Student: The target is a DUF2312 domain-containing protein from Rhodobacterales: MSELSNTQKRELIYVSERIKEIAVEKARLEEIRDTLDAGTKDLTESERRQRIYAVERLRRLDDERVEALALRRSYLDDA

The starting antibody Fv, numbered sequentially along each chain, is: VH: QVQLVQSGAEVKKPGASVKLSCKASGYKFKFFYLHWVRQAPGQSLEWLGWINPNSGETQYSQKFQDRVTITRDTSARTSYMELSSLRSGDTAVYFCARGSFFGRPGILDYWGKGTLVTVSS VL: DIQMTQSPDSLAVSLGERATINCKSSQSLLDFLSGTNYLAWYQQKPGQPPKVLIYWASKRDSGVPDRFSASGSGTDFTLTISSLQAADVAVYYCHQTYQSPLTFGQGTKVEIK

Backbone model:
Amino acid sequence: MSELSNTQKRELIYVSERIKEIAVEKARLEEIRDTLDAGTKDLTESERRQRIYAVERLRRLDDERVEALALRRSYLDDA
Amino acid sequence: QVQLVQSGAEVKKPGASVKLSCKASGYKFKFFYLHWVRQAPGQSLEWLGWINPNSGETQYSQKFQDRVTITRDTSARTSYMELSSLRSGDTAVYFCARGSFFGRPGILDYWGKGTLVTVSS
Amino acid sequence: DIQMTQSPDSLAVSLGERATINCKSSQSLLDFLSGTNYLAWYQQKPGQPPKVLIYWASKRDSGVPDRFSASGSGTDFTLTISSLQAADVAVYYCHQTYQSPLTFGQGTKVEIK
């Protein structure tokens, strides 16, 4: 019925690319977390902060992915 | 034609509260965070917080956390910001701005014209 | 909080000449995951809201003239106006979007000499 505006088309491209970036970023964060968890020593303060960051960021990326997929679907349904 | 239309100027006395509105149009309201930013006369910009219009989740600057409340009405595509216990230092223009969705908060790509709040005895 | 410090506070430049504004953050704004610097530049003219010029330290927003460019990484960032025009008289702000609270620099006023 209605077509996407030029602004909406750019937003669809950006959100689609963001979904791909999220997958890459999650893989990097999972590697960091898993590497720190596999060690046999207590973590340094720096390593502890890094692990906390990775876990928190992973949760935020999961939430972002859900919203990004919903936005993309909304644009594709409008097309 | 993303637009953010803000409510009119307010004059308040110390100790009062103010509630400002920001009506959005031209984009999918629930998918973009709305930020509130103020600017005192002759000074820099100061971030107050954001709201996720879909969930209602907010984050506030620690400086304002005990006095600011940001809300929204999704059906009206409107965000509200309430600041309580006003003092003369709260005299400023209050802006709402659309945040970028793309996983990186704080790129404020569309701004309202601002609402002047004057706090005087 | 990440402090953002701009220099100079004000700058007078002849029409057609180059204007350079510096911004320094108290912490790195570089995200190791994406390689992105979470730094934006805004232009604000009297009586108007800010307008984004540059995002992610170096990317021009749509419709921003080519005479605006920006560079930098980590803690040191630069905005350049290659040939100042009358329309560029404004206050310019850097803004970090790396962590809450999202802080702005104090601003740099650009005037015609």
């Amino acid at each position: 019925m209605s077509e996407l505006s030029n602004t909406q088309k750019r937003e669809l491209i950006y959100v689609s690319e963001r979904i791909k970036e999220i997958a890459v970023e999650k893989a990097r964060l999972e590697e960091i977390r898993d590497t720190l968890d596999a060690g046999t020593k207590d973590l340094t303060e720096s390593e502890r902060r890094q692990r906390i960051y990775a876990v928190e960021r992973l949760r935020r990326l999961d939430d972002e992915r859900v919203e990004a997929l919903a936005l993309r679907r909304s644009y594709l349904d409008d097309a | 034609q993303v637009q953010l239309v803000q409510s009119g100027a307010e004059v308040k006395k110390p100790g009062a509260s103010v509630k400002l509105s920001c009506k959005a149009s031209g984009y999918k309201f629930k998918f973009f965070y709305l930020h509130w930013v103020r600017q005192a006369p002759g000074q820099s910009l100061e971030w107050l917080g954001w709201i996720n219009p879909n969930s209602g989740e907010t984050q506030y600057s620690q400086k304002f956390q005990d006095r600011v409340t940001i809300t929204r009405d999704t059906s009206a595509r409107t965000s509200y910001m309430e600041l309580s216990s006003l003092r003369s230092g709260d005299t400023a223009v209050y802006f709402c701005a659309r945040g970028s969705f793309f996983g990186r908060p704080g790129i404020l790509d569309y701004w309202g014209k601002g609402t002047l709040v004057t706090v005087s005895s | 909080d990440i402090q953002m410090t701009q220099s100079p506070d004000s700058l007078a430049v002849s029409l057609g000449e180059r204007a350079t504004i510096n911004c320094k953050s108290s912490q790195s704004l570089l995200d190791f995951l994406s390689g992105t610097n979470y730094l934006a530049w805004y232009q604000q003219k009297p009586g108007q809201p800010p307008k984004v010029l540059i995002y992610w330290a170096s990317k021009r927003d749509s419709g921003v003239p080519d005479r605006f460019s920006a560079s930098g990484s980590g803690t040191d960032f630069t905005l350049t106006i290659s040939s100042l025009q009358a329309a560029d008289v404004a206050v310019y702000y850097c803004h970090q979007t790396y962590q809450s609270p999202l802080t702005f620099g104090q601003g740099t006023k650009v005037e015609i000499k």

Tutor: Every structure and binding effect we discuss is a computed prediction, not a measurement.

Student: Say we put light Leu33→Gly into the binder. Gain, loss, or no real change?

Tutor: No real change is predicted. Leucine rests against target Glu25 and Leu29, and its backbone hydrogen-bonds to target Arg28. Glycine loses that bond and only grazes the surface, which suggests the leucine is dispensable. The starting design remains our template, the best so far.

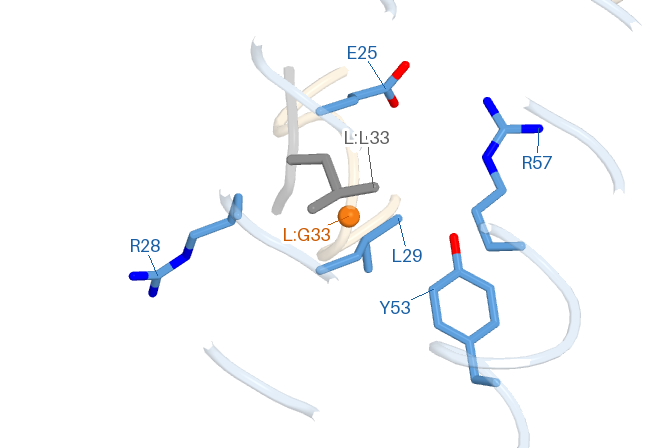
Light Leu33→Gly near target Glu25, Arg28 and Leu29, with the old side chain gray, the new orange and target residues blue. These views use one predicted model apiece and draw its polar contacts as dashes; the text goes by what most predictions agree on, which may be fewer bonds.

Student: Would light Tyr38→Glu tighten or loosen the grip?

Tutor: Loosen it, the predictions say. Tyrosine only brushes target Arg57, and although glutamate could in principle pair with arginine, the mutant has no reliable placement. That faint contact doesn't explain the loss.

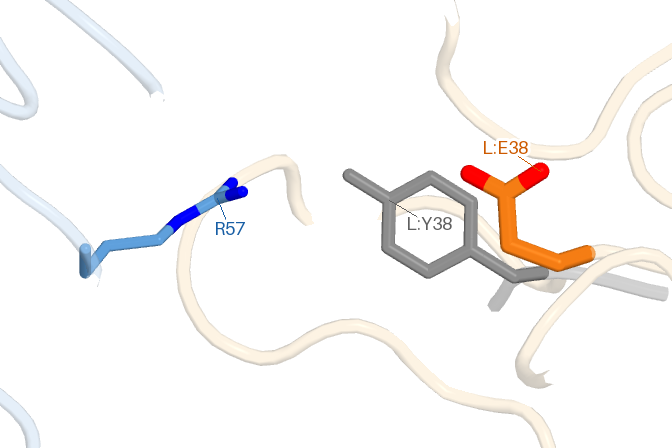
Light Tyr38→Glu near target Arg57.

Student: Does heavy Gly103→Val improve binding, or is it a liability?

Tutor: It improves predicted binding. Glycine makes no lasting contact, whereas valine lies against target Tyr14, as heavy Arg104 now does too. Heavy Phe102 trades target Val15 for Glu67. Covering the tyrosine ring probably outweighs a new close approach between two acids, heavy Asp109 and target Glu11. This mutant becomes the template.

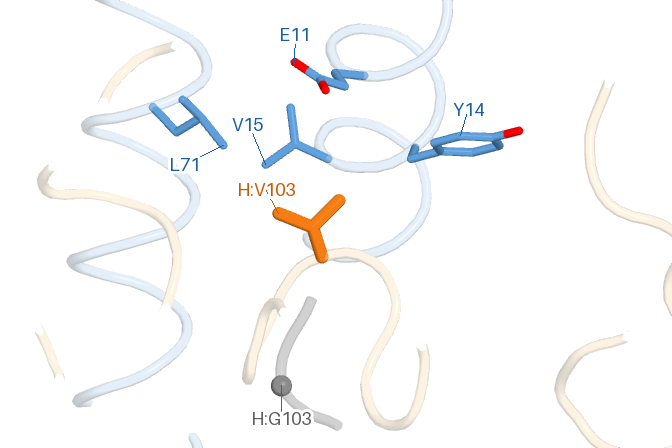
Heavy Gly103→Val near target Glu11 and Tyr14, with the old binder overlaid on the new pose.

Student: Is the heavy Lys28→Leu mutant a stronger binder than the template, or a weaker one?

Tutor: A far weaker one, as modelled. Lysine lies along target Leu71, Ser74 and Tyr75, hydrogen-bonds to that serine and forms a salt bridge with target Asp78. Leucine's side chain can make neither polar link, which may be why no convincing complex emerges.

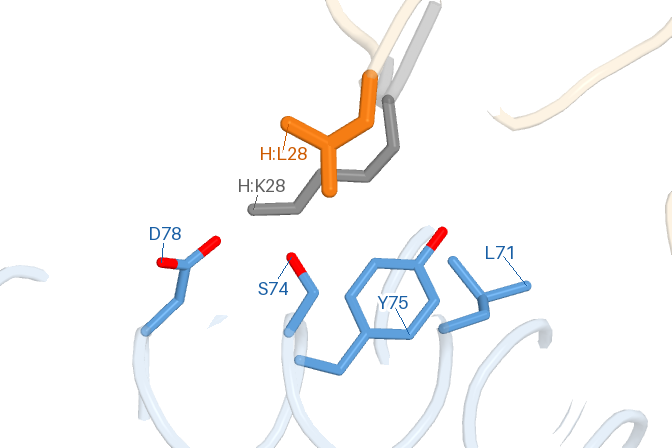
Heavy Lys28→Leu, overlaid on the earlier pose, near target Ser74, Tyr75 and Asp78.

Student: Does heavy Phe102→Asp favor binding or disfavor it?

Tutor: It strongly disfavors predicted binding. The ring sits against target Glu64, Glu67, Ala68 and Leu71. The mutant's placement is uncertain, but an acid would likely be repelled by those glutamates.

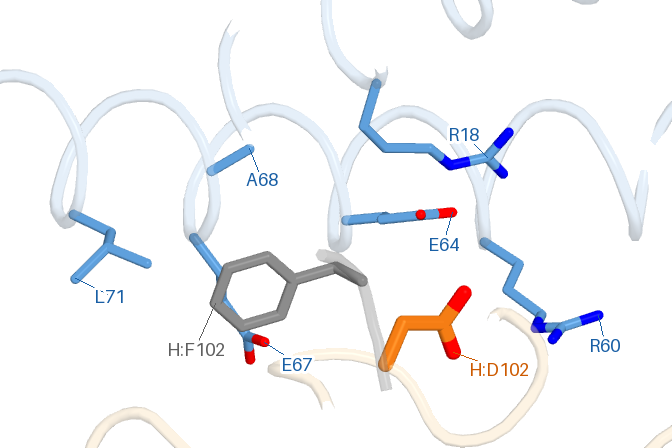
Heavy Phe102→Asp near target Glu64, Glu67, Ala68 and Leu71.

Student: Suppose we introduce heavy Phe31→His + heavy Tyr110→His. Gain, loss, or no real change?

Tutor: A large predicted loss. The phenylalanine covers target Ala70 and Leu71, while the tyrosine skims target Thr7 and Arg10. The mutant finds no dependable pose. Histidine may be too polar for the first patch, but the two substitutions can't be separated here.

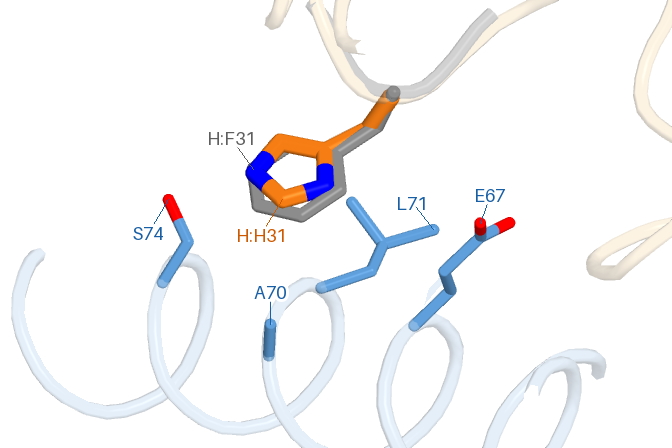
Heavy Phe31→His near target Ala70 and Leu71.

Student: Would heavy Val103→Trp tighten or loosen the hold?

Tutor: Likely neither, by the predictions. Tryptophan keeps valine's contact with target Tyr14 and adds target Glu11, Val15 and Leu71, while the heavy Phe102 backbone bonds to target Arg18. However, heavy Arg104 leaves target Tyr14 and light Leu33 leaves target Glu25, so the changes may cancel. Valine stays.

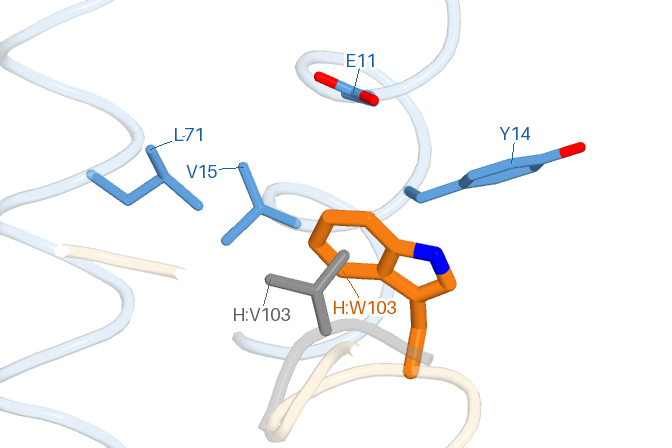
Heavy Val103→Trp near target Glu11, Tyr14, Val15 and Leu71.

Student: Is heavy Phe102→Val + light Leu33→Tyr an improvement or a liability?

Tutor: A predicted improvement, and the new template. Of phenylalanine's contacts, valine keeps only target Ala68, while heavy Pro105 gains target Arg18. At light 33, tyrosine keeps target Leu29 but shifts from target Glu25, Arg28 and Arg57 toward the more hydrophobic Ile32 and Tyr53. Either substitution, or both, could be responsible.

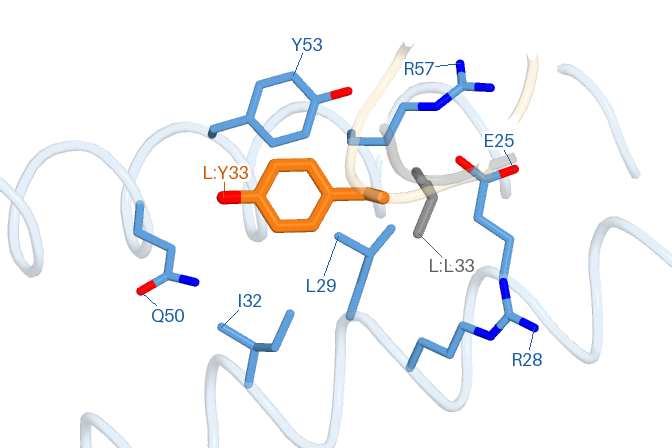
Light Leu33→Tyr near target Leu29, Ile32 and Tyr53.

Student: Which describes heavy Phe101→Lys: stronger than the template, or weaker?

Tutor: Stronger, as computed, so it joins the template. Phenylalanine leans on target Glu64, while lysine lightly touches that residue and target Arg18. Heavy Phe31 gains target Ser74, and heavy Lys28 loses target Leu71. A positive charge plausibly suits the glutamate better than a ring does, though no salt bridge appears.

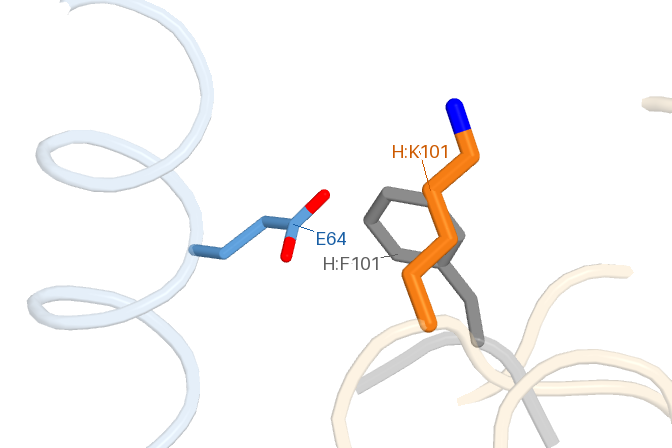
Heavy Phe101→Lys near target Glu64.

Student: Does light Tyr33→Ala favor binding or disfavor it?

Tutor: It favors predicted binding and is carried forward. Alanine keeps the template's backbone bond to target Arg28 and contact with target Leu29, but gives up target Ile32 and Tyr53. Light Phe32 takes over both, and light Asp31 exchanges a salt bridge with target Arg57 for a hydrogen bond to target Tyr53. Heavy Tyr110 loses target Thr7. The smaller residue may give its neighbors room to settle.

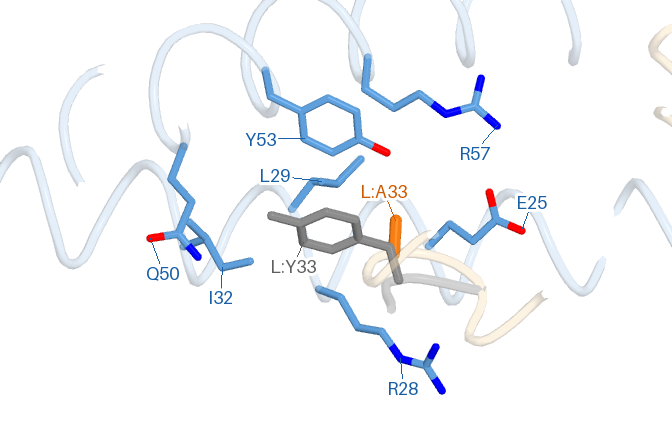
Light Tyr33→Ala near target Arg28, Leu29, Ile32 and Tyr53.

Student: Say we make heavy Lys28→Tyr + heavy Tyr33→Asn. Gain, loss, or no real change?

Tutor: A predicted loss. The new tyrosine lies along the same helix and hydrogen-bonds to target Asp78 and the Ser74 backbone, but lysine's salt bridge is gone. Asparagine drops a faint contact with target Glu67. The missing charge may matter, though neither substitution is isolated.

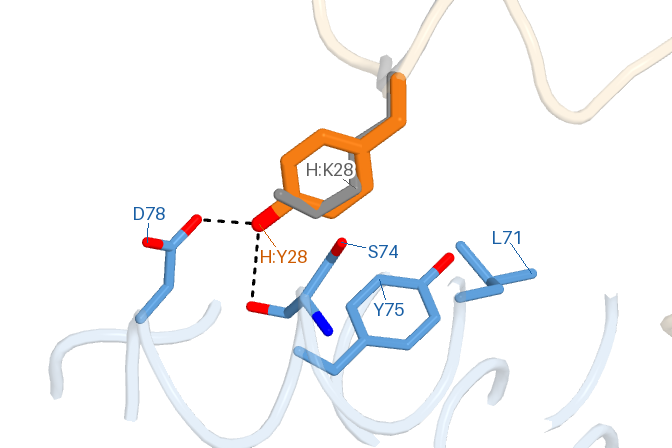
Heavy Lys28→Tyr near target Ser74, Tyr75 and Asp78.

Student: Would heavy Val102→Glu tighten or loosen the grip?

Tutor: It is expected to loosen it greatly. In the current template, valine nestles among target Val15, Glu64, Glu67 and Ala68. Glutamate still touches this region but brings its charge close to target Glu67, and heavy Pro105 loses target Arg18. As with aspartate here, repulsion is the likely cause.

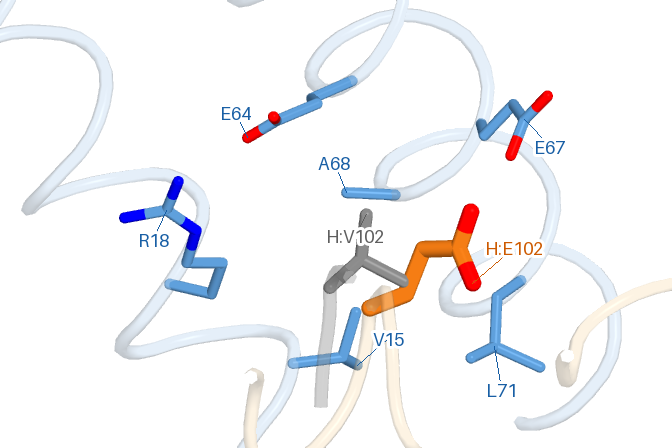
Heavy Val102→Glu near target Val15, Glu64, Glu67 and Ala68.

Student: Does heavy Phe32→Tyr + heavy Arg104→Glu improve binding, or is it a liability?

Tutor: It's a severe predicted liability. The phenylalanine grazes target Glu11, Leu71 and Tyr75, and the arginine rests on target Tyr14. The mutant can't be placed reliably. Reversing a charge is the more drastic chemistry, but this pair can't assign blame.

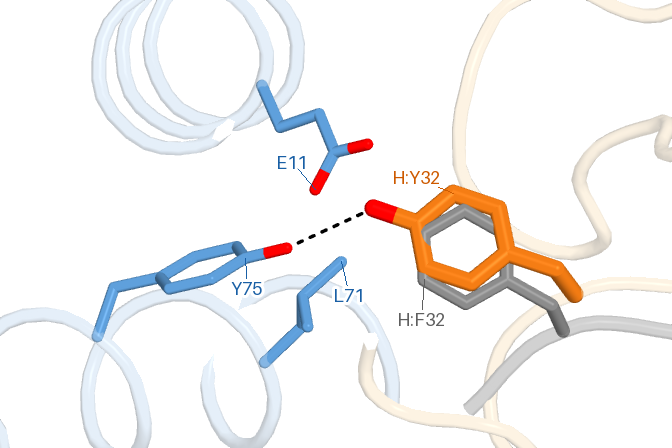
Heavy Phe32→Tyr near target Glu11, Leu71 and Tyr75.

Student: Does heavy Phe32→Leu make a stronger binder or a weaker one?

Tutor: A weaker one, by prediction. Leucine loses the ring's glancing contacts. Heavy Val102 also slips off target Val15, and heavy Val103 off target Glu11, so the ring may help position the neighboring loop.

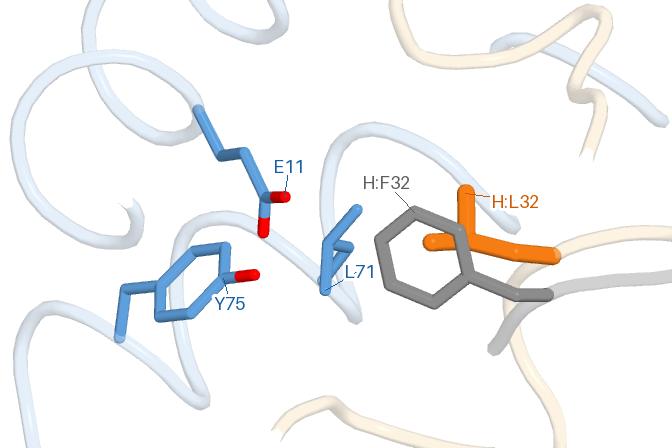
Heavy Phe32→Leu near target Glu11, Leu71 and Tyr75.

Student: Is binding favored or disfavored by heavy Arg104→Ser?

Tutor: Strongly disfavored, as modelled. Arginine lies against target Tyr14, while serine makes no stable contact. Heavy Val102 also loses target Val15 and Glu64, and heavy Pro105 loses target Arg18. The long side chain seems to brace this whole loop, CDR-H3, against the tyrosine.

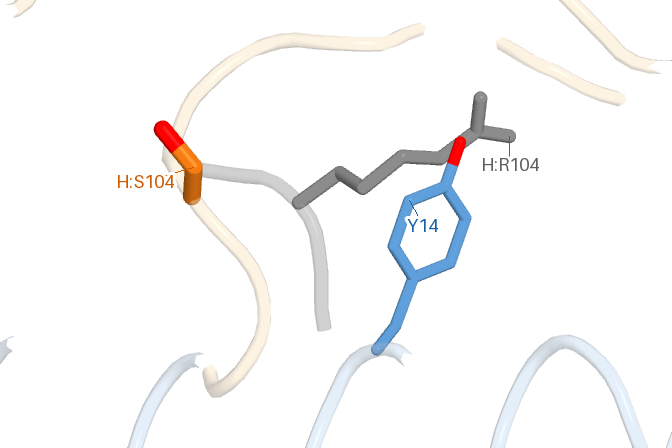
Heavy Arg104→Ser near target Tyr14.

Student: Suppose we engineer in heavy Lys28→Thr + heavy Phe32→Ile. Gain, loss, or no real change?

Tutor: A large computed loss. Threonine barely reaches target Ser74 and lacks lysine's hydrogen bond and salt bridge, while isoleucine keeps none of the ring's light touches. Heavy Val102 loses target Val15 and Glu67. Both substitutions may contribute, since leucine at either position is also unfavorable.

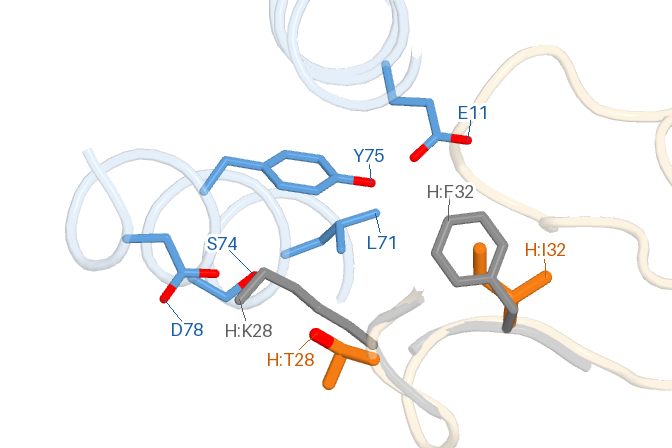
Heavy Lys28→Thr + heavy Phe32→Ile near target Glu11, Leu71, Ser74 and Asp78.

Student: Would heavy Phe32→Glu tighten or loosen the hold?

Tutor: Loosen it sharply, the predictions say. Where the neutral ring skims target Glu11, glutamate sets acid beside acid. Heavy Val102 and Val103 lose the same contacts as with leucine here. Heavy Lys101 gains a salt bridge to target Glu67, apparently too little to offset the repulsion and lost packing.

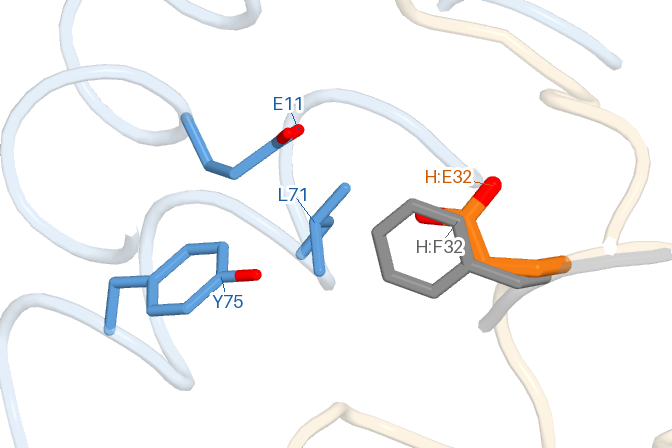
Heavy Phe32→Glu near target Glu11, Leu71 and Tyr75.

Student: Is heavy Phe31→Thr an improvement or a liability?

Tutor: A predicted liability. Phenylalanine spans target Ala70, Leu71 and Ser74, whereas threonine reaches only the leucine. Heavy Phe32 settles against target Glu11, but that probably doesn't replace the lost hydrophobic cover.

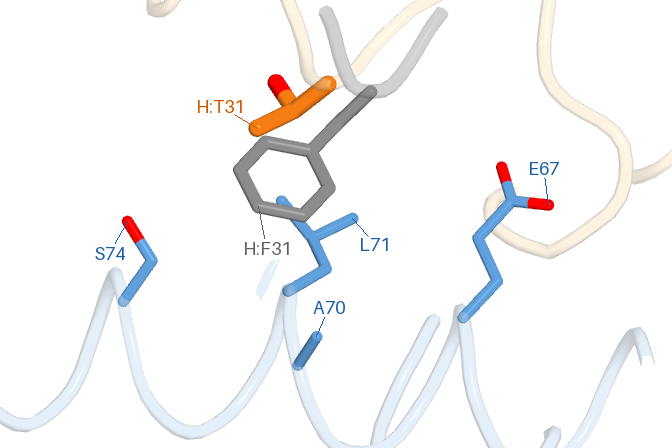
Heavy Phe31→Thr near target Ala70, Leu71 and Ser74.

Student: Which design comes out best overall?

Tutor: The template carrying heavy Phe101→Lys + heavy Phe102→Val + heavy Gly103→Val + light Leu33→Ala. It is predicted to bind far better than the starting design, with a confidently modelled interface. Its sequence is: VH: QVQLVQSGAEVKKPGASVKLSCKASGYKFKFFYLHWVRQAPGQSLEWLGWINPNSGETQYSQKFQDRVTITRDTSARTSYMELSSLRSGDTAVYFCARGSKVVRPGILDYWGKGTLVTVSS VL: DIQMTQSPDSLAVSLGERATINCKSSQSLLDFASGTNYLAWYQQKPGQPPKVLIYWASKRDSGVPDRFSASGSGTDFTLTISSLQAADVAVYYCHQTYQSPLTFGQGTKVEIK

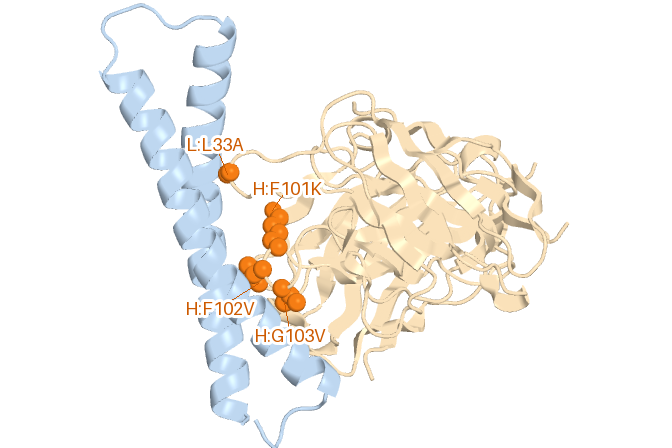
The final complex, with the target pale blue, the binder pale orange and side chains that differ from the start as orange spheres.

Student: So what does this target want from a binder?

Tutor: In CDR-H1, the predictions favor lysine at heavy 28, reaching target Ser74 and Asp78, and phenylalanine at heavy 31, covering target Ala70 and Leu71. They also favor phenylalanine at heavy 32, despite its slight contacts.

In CDR-H3, they favor lysine at heavy 101 near target Glu64, a nonpolar residue such as valine at heavy 102, and a hydrophobic side chain at heavy 103 with arginine at heavy 104, both against target Tyr14. Valine suffices at heavy 103. Heavy Arg98 keeps its salt bridge to target Glu11, though no mutant tests it.

In CDR-L1, they prefer alanine to tyrosine at light 33, leaving light Asp31 and Phe32 to engage target Tyr53.

They argue against acids at heavy 32 and 102, which face target glutamates, and against glutamate at light 38. They also disfavor removing the charge at heavy 28 or shrinking heavy 31, 32 or 104.